How does a small protein grip a surface that mixes acidic side chains with oily ones? Charged groups are costly to pull out of water, while nonpolar groups favor being covered, and a binder has to accommodate both. That is the problem posed by this largely helical site on a DUF6980 family protein from Nocardia cyriacigeorgica.

The target sequence: MSKLPHGCEDMSVAVTSEDFPIEYDKQFREYGLRILDGGSSILTISFCPFCGAPLPESKRDAWFDALDALGLEPGDPDIPDDMLTDAWWAGEESGPA

The starting binder, a nanobody: QVQLQESGGGLVQAGGSLRLSCVASGRTLSRALTVWFRQAPGKERKFVAAILFDSTNYAESVKGRFTISRDNAKNTVHLQMNSLKPEDTAVYYCHSEFLSDNSNYWGKGTQVTVSS

Predicted starting complex, target first:
Amino acid sequence: MSKLPHGCEDMSVAVTSEDFPIEYDKQFREYGLRILDGGSSILTISFCPFCGAPLPESKRDAWFDALDALGLEPGDPDIPDDMLTDAWWAGEESGPA
Amino acid sequence: QVQLQESGGGLVQAGGSLRLSCVASGRTLSRALTVWFRQAPGKERKFVAAILFDSTNYAESVKGRFTISRDNAKNTVHLQMNSLKPEDTAVYYCHSEFLSDNSNYWGKGTQVTVSS
Repeated sequence: MSKLPHGCEDMSVAVTSEDFPIEYDKQFREYGLRILDGGSSILTISFCPFCGAPLPESKRDAWFDALDALGLEPGDPDIPDDMLTDAWWAGEESGPA
Repeated sequence: QVQLQESGGGLVQAGGSLRLSCVASGRTLSRALTVWFRQAPGKERKFVAAILFDSTNYAESVKGRFTISRDNAKNTVHLQMNSLKPEDTAVYYCHSEFLSDNSNYWGKGTQVTVSS
């Protein structure tokens, strides 16, 4: 399991449980509830249901804006590999000396 | 804190070449979305070229003549402009967005003038 941006232990356990209907999408930094309708629909949540703290902001809009700047559509095989994981937003920044 | 500084603009004859540089201080451009824009007098600012990681994109009007690149050792993004035309005359702006925190910055611009 990749590192999680929210440090609540109850949330960390919940998103790693196969039977618990809470998921974390690392590509977009989104927490959500599985809709139990037999499909794969997710309802994005903004607050942790265990500790009440606000969850980090979604990166989804930034991702699509970057695709637009690169002239790419969703699903394009030319999308950089780092944009298919959390690497594009979670990368450590190191300034020049 | 973070600053972008453009250089390399000037006056050049049609058919000539110029190389623009955008140097960043305070943060590395290696993982930033960096875009060149240009604005001609009395016109809207227009997209020229973009680079993110190893991916690049160009406006149709400059494709084949301009090349965007990044030198990570110098923390610099370049715009190589060849076969310049009078319609390329504009102030060229460098813009970088740092995707980890969505901060973004503009340079002050550099004037490119292409005479016939």

Nothing here is measured at the bench, as every structure and outcome comes from computational prediction. Residues are numbered sequentially along each chain, without an antibody numbering scheme. The nanobody meets the target mainly through its loops CDR1, CDR2 and CDR3. Each step makes one or more substitutions in the baseline, the best design so far, and is compared with it.

## Step 1: Position 55

What does Ser55Ala do in CDR2? Computed binding goes up, and this becomes the baseline. Like serine, alanine rests against target Leu70 and Pro80, but it brings no hydroxyl to that nonpolar patch, which may explain the gain. Elsewhere, binder Leu52 picks up target Met83, while binder Arg31 loses its salt bridge to target Asp82.

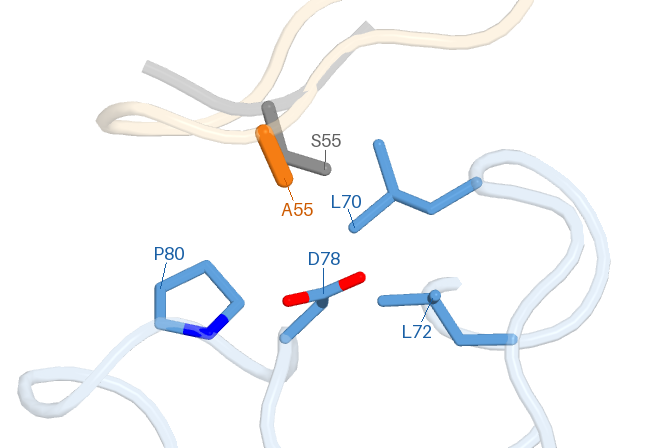
Ser55Ala near target Leu70, Leu72, Asp78 and Pro80, with the old side chain gray, the new one orange and target residues blue. Dashes in these pictures mark polar contacts in a single prediction; the description keeps to bonds found in a majority of the models.

## Step 2: Isoleucine at 28

Does Thr28Ile in CDR1 make a difference? Predicted binding is about the same, so the baseline stays. Threonine only grazes the target from Glu92 to Gly95, and isoleucine just brushes Glu92 and Glu93, apparently finding little to cover. Binder Phe98 loses its contact with target Glu92.

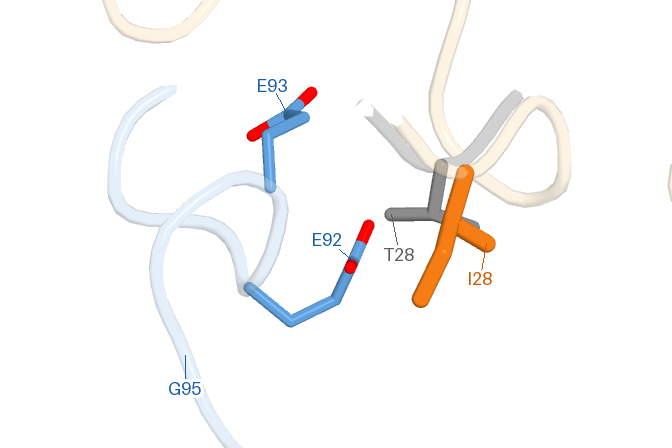
Thr28Ile beside target Glu92, Glu93 and Gly95.

## Step 3: Serine at 28

What about the smaller Thr28Ser? It comes out level in the prediction and is not kept. Serine retains only a faint contact with target Gly95, suggesting that this position contributes little.

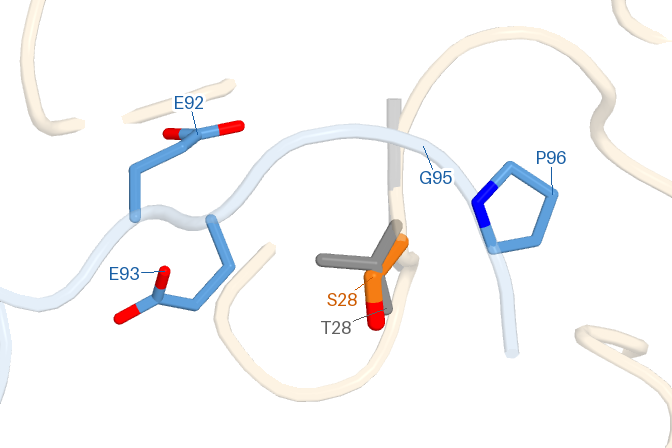
Thr28Ser beside target Glu92, Glu93, Gly95 and Pro96.

## Step 4: Position 99

How does Leu99Phe fare in CDR3? It is predicted to bind better and is carried forward. Leucine lies against target Trp88, whereas phenylalanine also reaches Ala62, Ala66 and Trp89, keeping the backbone hydrogen bond to Lys59. The broad ring probably fills this nonpolar patch more completely, outweighing the contacts that binder Phe98 and Ser100 lose with target Glu92.

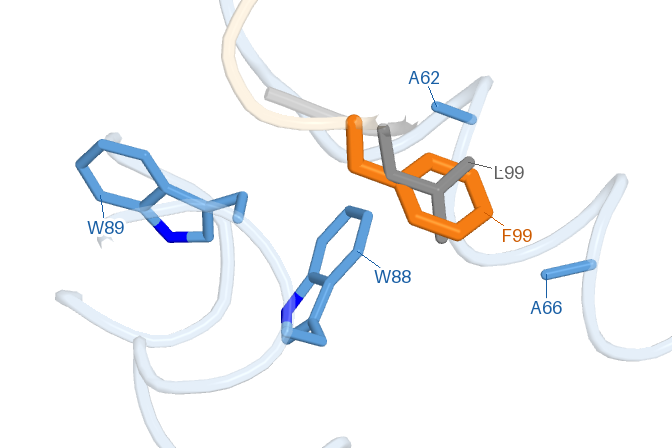
Leu99Phe with target Ala62, Ala66, Trp88 and Trp89.

## Step 5: Positions 31, 53, 54 and 100

What happens when Arg31Trp, Phe53Leu, Asp54Thr and Ser100Leu arrive together? The combination is a predicted gain, and all four enter the baseline.

Arg31 contacts only target Gly91. Tryptophan keeps the hydrogen bond to that residue's backbone and spreads across Asp82, Ala87, Trp88 and Glu92 as well. Binder Leu100 retains serine's backbone hydrogen bond to target Lys59, adds a backbone-to-backbone bond with Trp89 and leans on Glu93, which binder Thr28 lets go.

In CDR2, Leu53 holds target Pro80 and Asp82 but gives up Met83 and Trp88. Position 54 skims target Pro80 as before, now without a negative charge. The wider coverage plausibly helps, though no single substitution can take the credit.

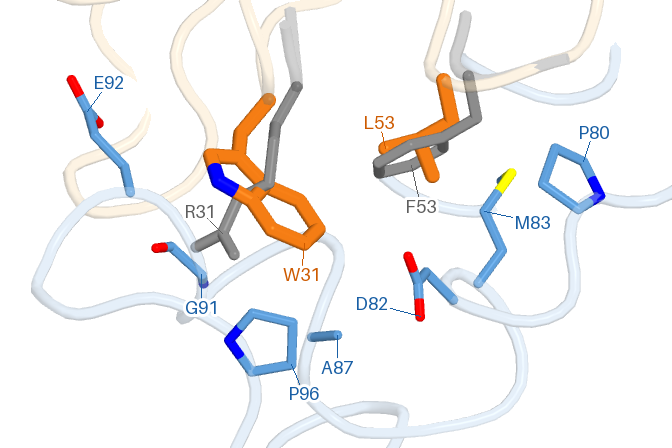
Arg31Trp and Phe53Leu with target Pro80, Asp82, Met83, Ala87, Gly91, Glu92 and Pro96.

## Step 6: Serine at 50

What comes of Ala50Ser in CDR2? Computed binding falls sharply, and the baseline stands. Alanine only lightly touches target Ala69 and Leu70, and the variant has no reliable modelled pose. A hydroxyl may be poorly accommodated here, but such slight contacts do not explain the size of the loss.

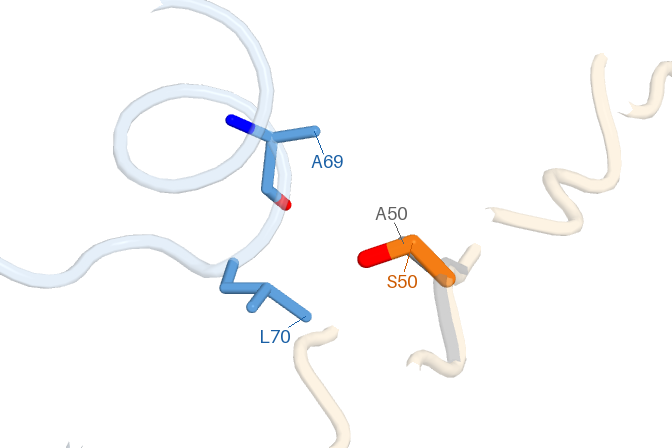
Ala50Ser overlaid on the baseline's pose, near target Ala69 and Leu70.

## Step 7: Position 97

Does Glu97Asp in CDR3 change anything? The prediction hardly moves, so glutamate stays. It just reaches target Ala62, and the shorter aspartate makes no consistent contact, so there seems little to lose.

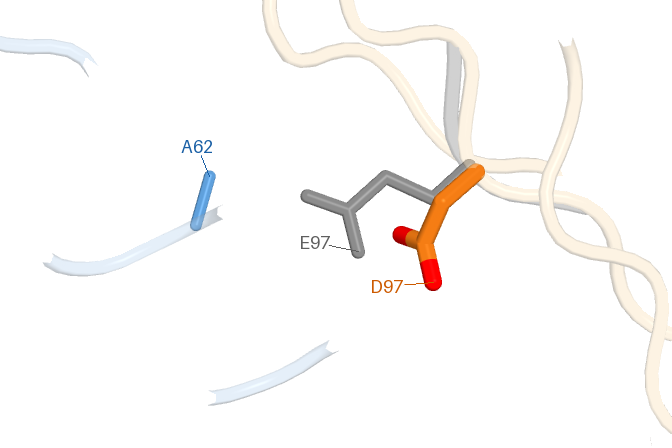
Glu97Asp near target Ala62.

## Step 8: Position 102

What is the effect of Asn102Gly in CDR3? Expected binding is essentially unchanged, and asparagine is retained. Its hydrogen bond to target Lys59 gives way to a glancing contact. That bond may be worth little because water can serve lysine equally well.

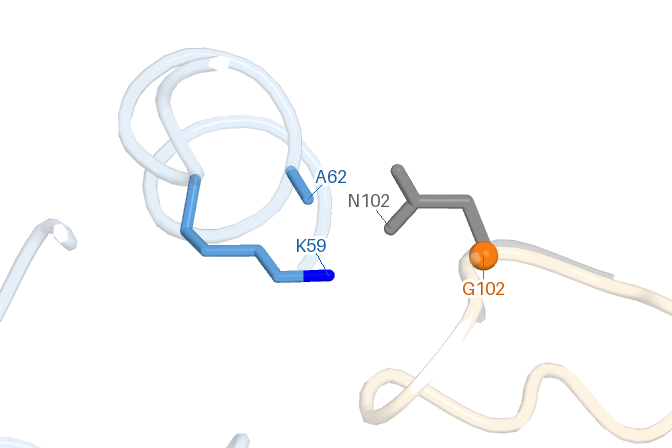
Asn102Gly near target Lys59 and Ala62.

## Step 9: Positions 27, 28, 53 and 54

How do Arg27Met, Thr28Asp, Leu53Glu and Thr54Gly work together? The variant is expected to be a much weaker binder and is dropped. It cannot be placed with confidence, so only the old contacts offer clues. Methionine cannot make Arg27's salt bridge to target Glu92, and Glu53 puts an acid where leucine meets target Pro80 and Asp82. Positions 28 and 54 have only marginal contacts to lose. Removing a positive charge and adding two negative ones probably suits this acidic surface badly, though the individual effects are unresolved.

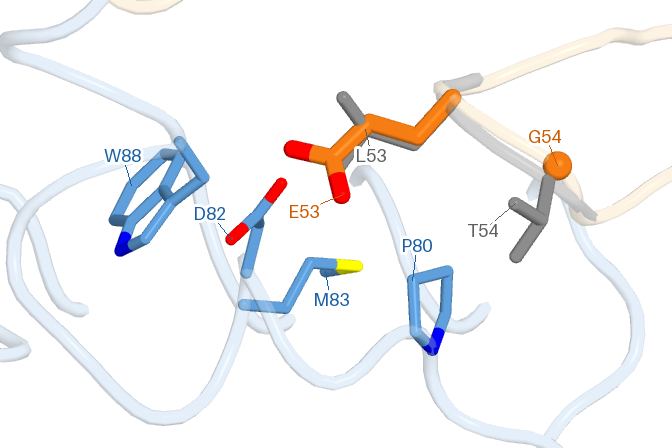
Leu53Glu and Thr54Gly overlaid on the baseline's pose, with target Pro80, Asp82, Met83 and Trp88.

## Step 10: Positions 53, 57, 99 and 100

Where do Leu53Met, Asn57Gly, Phe99His and Leu100Ile lead? They come out far behind in the prediction and are set aside. Met53 adds target Met83 and Trp88, but the other positions give ground. Gly57, in CDR2, lacks asparagine's hydrogen bond to the target Ala69 backbone and scarcely meets Leu70. The more polar His99 loses target Ala62, and Ile100 loses Lys59 and Glu93.

Binder Trp31 also parts from target Trp88, and binder Leu33 from target Ala69. The interface seems to loosen broadly, with no one substitution clearly responsible.

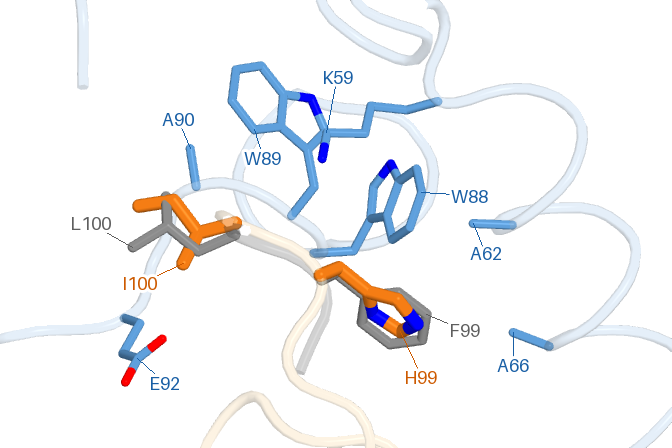
Leu100Ile and Phe99His with target Lys59, Ala62, Ala66, Trp88, Trp89, Ala90 and Glu92.

## Step 11: Lysine at 57

What does Asn57Lys do alone? It is predicted to bind about as well, leaving the baseline in place. Lysine gives up the hydrogen bond to target Ala69 but lies along Leu70 and Gly71. Binder Phe99 gains target Ala66, while Trp31 loses target Trp88 and Leu33 loses target Ala66 and Ala69. Asparagine's hydrogen bond therefore looks replaceable.

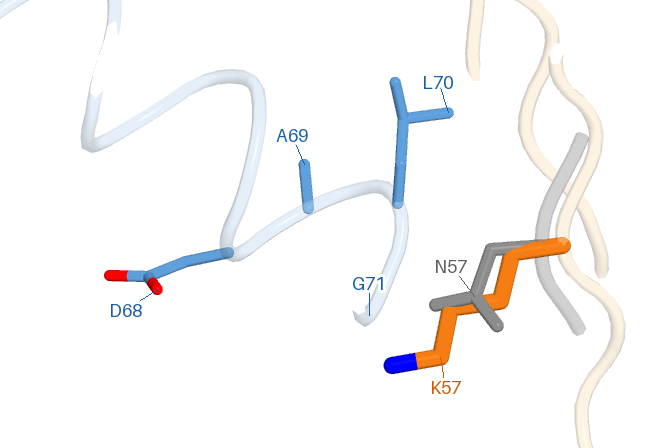
Asn57Lys beside target Asp68, Ala69, Leu70 and Gly71.

## Step 12: Position 98

How does CDR3 respond to Phe98Pro? The result is a large predicted loss, with no dependable pose, so phenylalanine stays. It makes only a passing contact with target Glu92, which points to loop shape as the likelier cause. Proline restricts the backbone and removes its amide hydrogen, right beside binder Phe99 and Leu100 and their backbone bonds to the target.

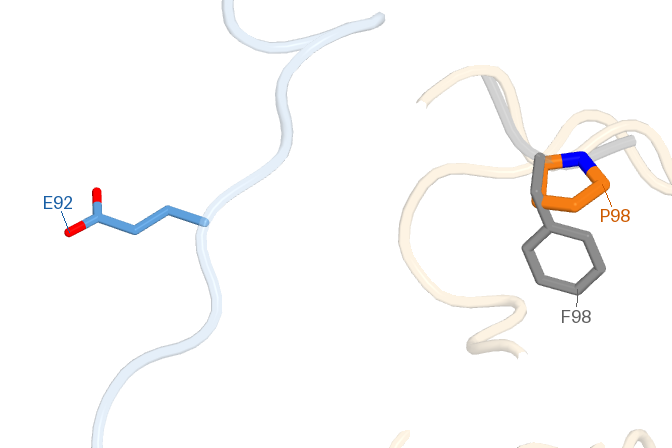
Phe98Pro near target Glu92.

## Step 13: Aspartate at 57

And what of Asn57Asp? Computed binding drops steeply, no convincing pose emerges, and the substitution is discarded. Aspartate matches asparagine in size, but its side chain cannot donate a hydrogen bond to the target Ala69 backbone. Since lysine manages without that bond, the likelier problem is a negative charge near backbone carbonyls and target Asp68.

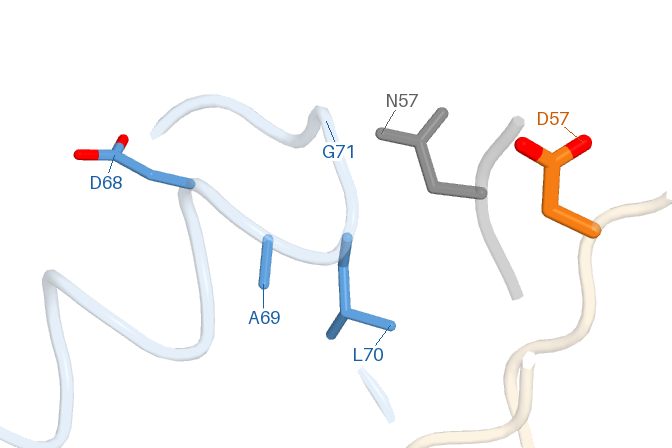
Asn57Asp beside target Asp68, Ala69, Leu70 and Gly71.

## Step 14: Positions 33, 53, 57 and 97

What follows from combining Leu33Ile, Leu53Met, Asn57Gln and Glu97Ala? The design is predicted to bind far worse and is not kept. The substitutions alter side chains facing target Ala66 and Ala69 (from CDR1 position 33), Pro80 and Asp82 (from 53), Ala69 and Leu70 (from 57) and, distantly, Ala62 (from 97). With no trustworthy pose, the contacts cannot tell us why.

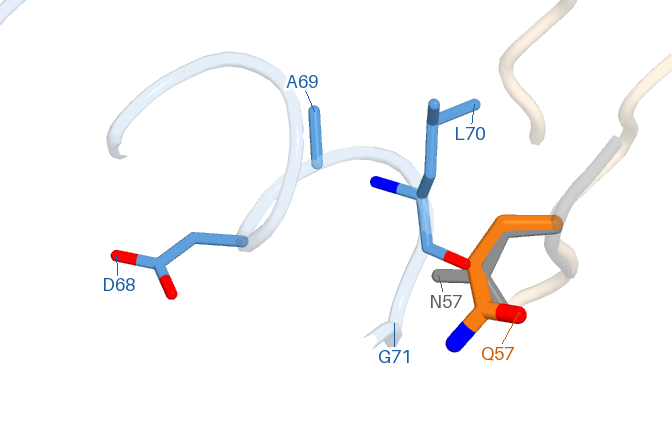
Asn57Gln overlaid on the baseline's pose, beside target Asp68, Ala69, Leu70 and Gly71.

## Step 15: Positions 50, 57, 98 and 100

What do the bulkier Ala50Ile, Asn57His, Phe98Tyr and Leu100Tyr bring? Together they fall well behind in the prediction, and the baseline holds. Ile50 presses on target Ala69, His57 moves its hydrogen bond from the Ala69 backbone to Leu70, and Tyr98 settles against Glu92. However, Tyr100 loses the backbone bond to target Lys59, binder Trp31 loses target Trp88, and binder Leu33 loses target Ala69. The added bulk may shift the whole fit, despite the new contacts.

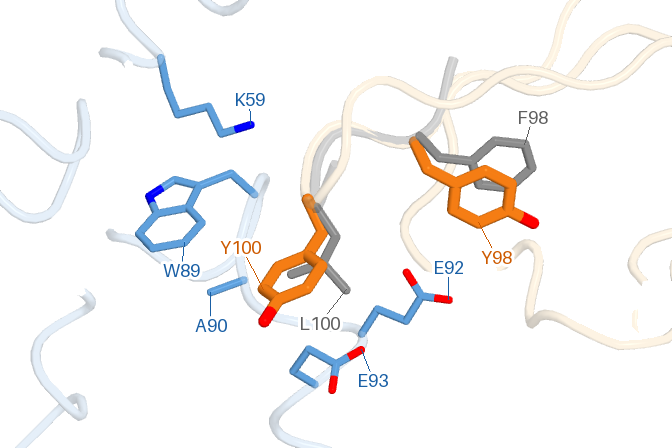
Leu100Tyr and Phe98Tyr with target Lys59, Trp89, Ala90, Glu92 and Glu93.

## Step 16: Methionine at 50

How does Ala50Met fare by itself? It is expected to be a far weaker binder, with an uncertain pose, so alanine remains. Methionine may be too large for the space by target Ala69 and Leu70. Taken with serine's result, this suggests a position that needs to be both small and nonpolar.

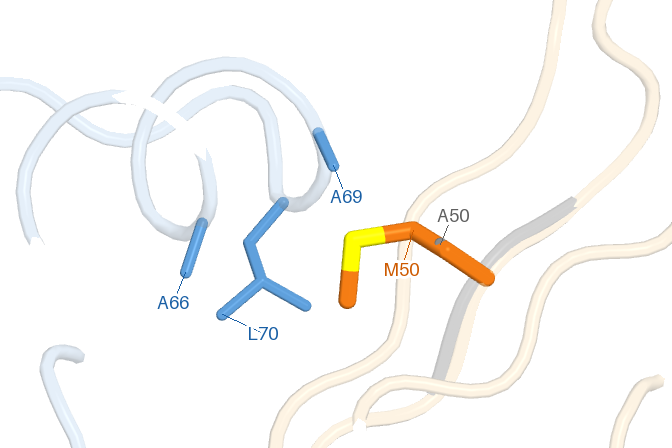
Ala50Met overlaid on the baseline's pose, near target Ala66, Ala69 and Leu70.

## Step 17: Position 31

What does Trp31Gly do in CDR1? Computed binding goes down heavily, and tryptophan is kept. Its contacts with target Asp82, Ala87, Gly91 and Glu92 disappear, including the hydrogen bond, leaving only a faint touch on Trp88. This supports tryptophan as an anchor, although glycine may also make the loop floppier.

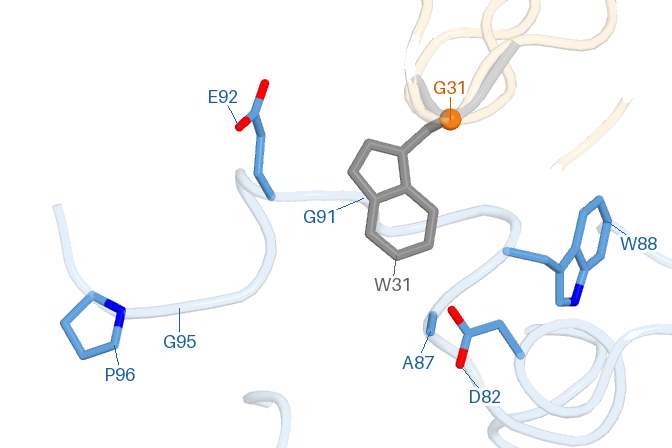
Trp31Gly with target Asp82, Ala87, Trp88, Gly91, Glu92, Gly95 and Pro96.

## Step 18: Position 33

What does Leu33Ile do on its own? The prediction shows no real change, and leucine stays. Isoleucine keeps target Ala66 and loses Ala69, apparently an adequate nonpolar fit. This substitution alone therefore does not account for the predicted loss in step 14.

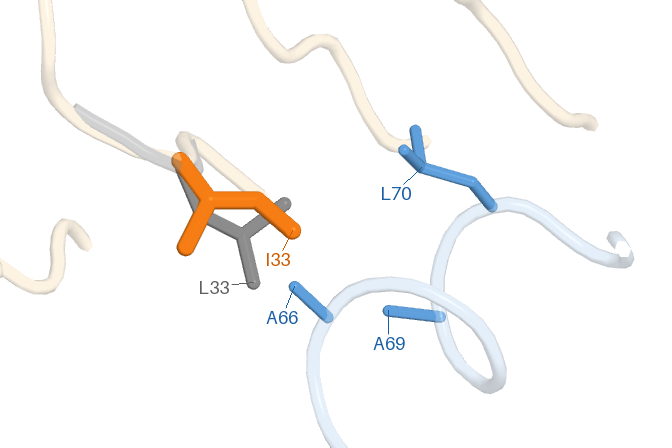
Leu33Ile beside target Ala66, Ala69 and Leu70.

## What this target wants

The best design is the baseline from step 5, carrying Arg31Trp, Phe53Leu, Asp54Thr, Ser55Ala, Leu99Phe and Ser100Leu. It is predicted to bind far better than the starting nanobody, with a confidently modelled interface.

Its sequence: QVQLQESGGGLVQAGGSLRLSCVASGRTLSWALTVWFRQAPGKERKFVAAILLTATNYAESVKGRFTISRDNAKNTVHLQMNSLKPEDTAVYYCHSEFFLDNSNYWGKGTQVTVSS

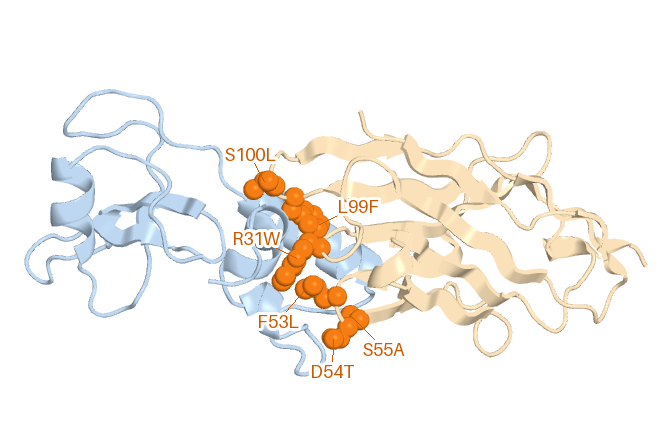
The whole final complex, with the target pale blue, the binder pale orange and side chains that differ from the start as orange spheres.

The predictions favor large aromatics around target Trp88: binder Trp31, which also hydrogen-bonds to the target Gly91 backbone, and binder Phe99, which extends to target Ala62 and Trp89. The binder's backbone at 99 and 100 adds hydrogen bonds to target Lys59 and Trp89.

Around these, the favored side chains are aliphatic. Binder Leu52, Leu53 and Ala55 together cover target Leu70, Pro80 and Met83, while leucine or isoleucine at 33 meets target Ala66. Position 50 does best as alanine, and 57 accepts asparagine or lysine. Binder Arg27 pairs with target Glu92, though its worth is not tested separately, and positions 28, 97 and 102 tolerate the single substitutions tried.

The predictions argue against a polar or bulky side chain at 50, glycine at 31, proline at 98, and added negative charge facing this acidic target, most clearly at 57.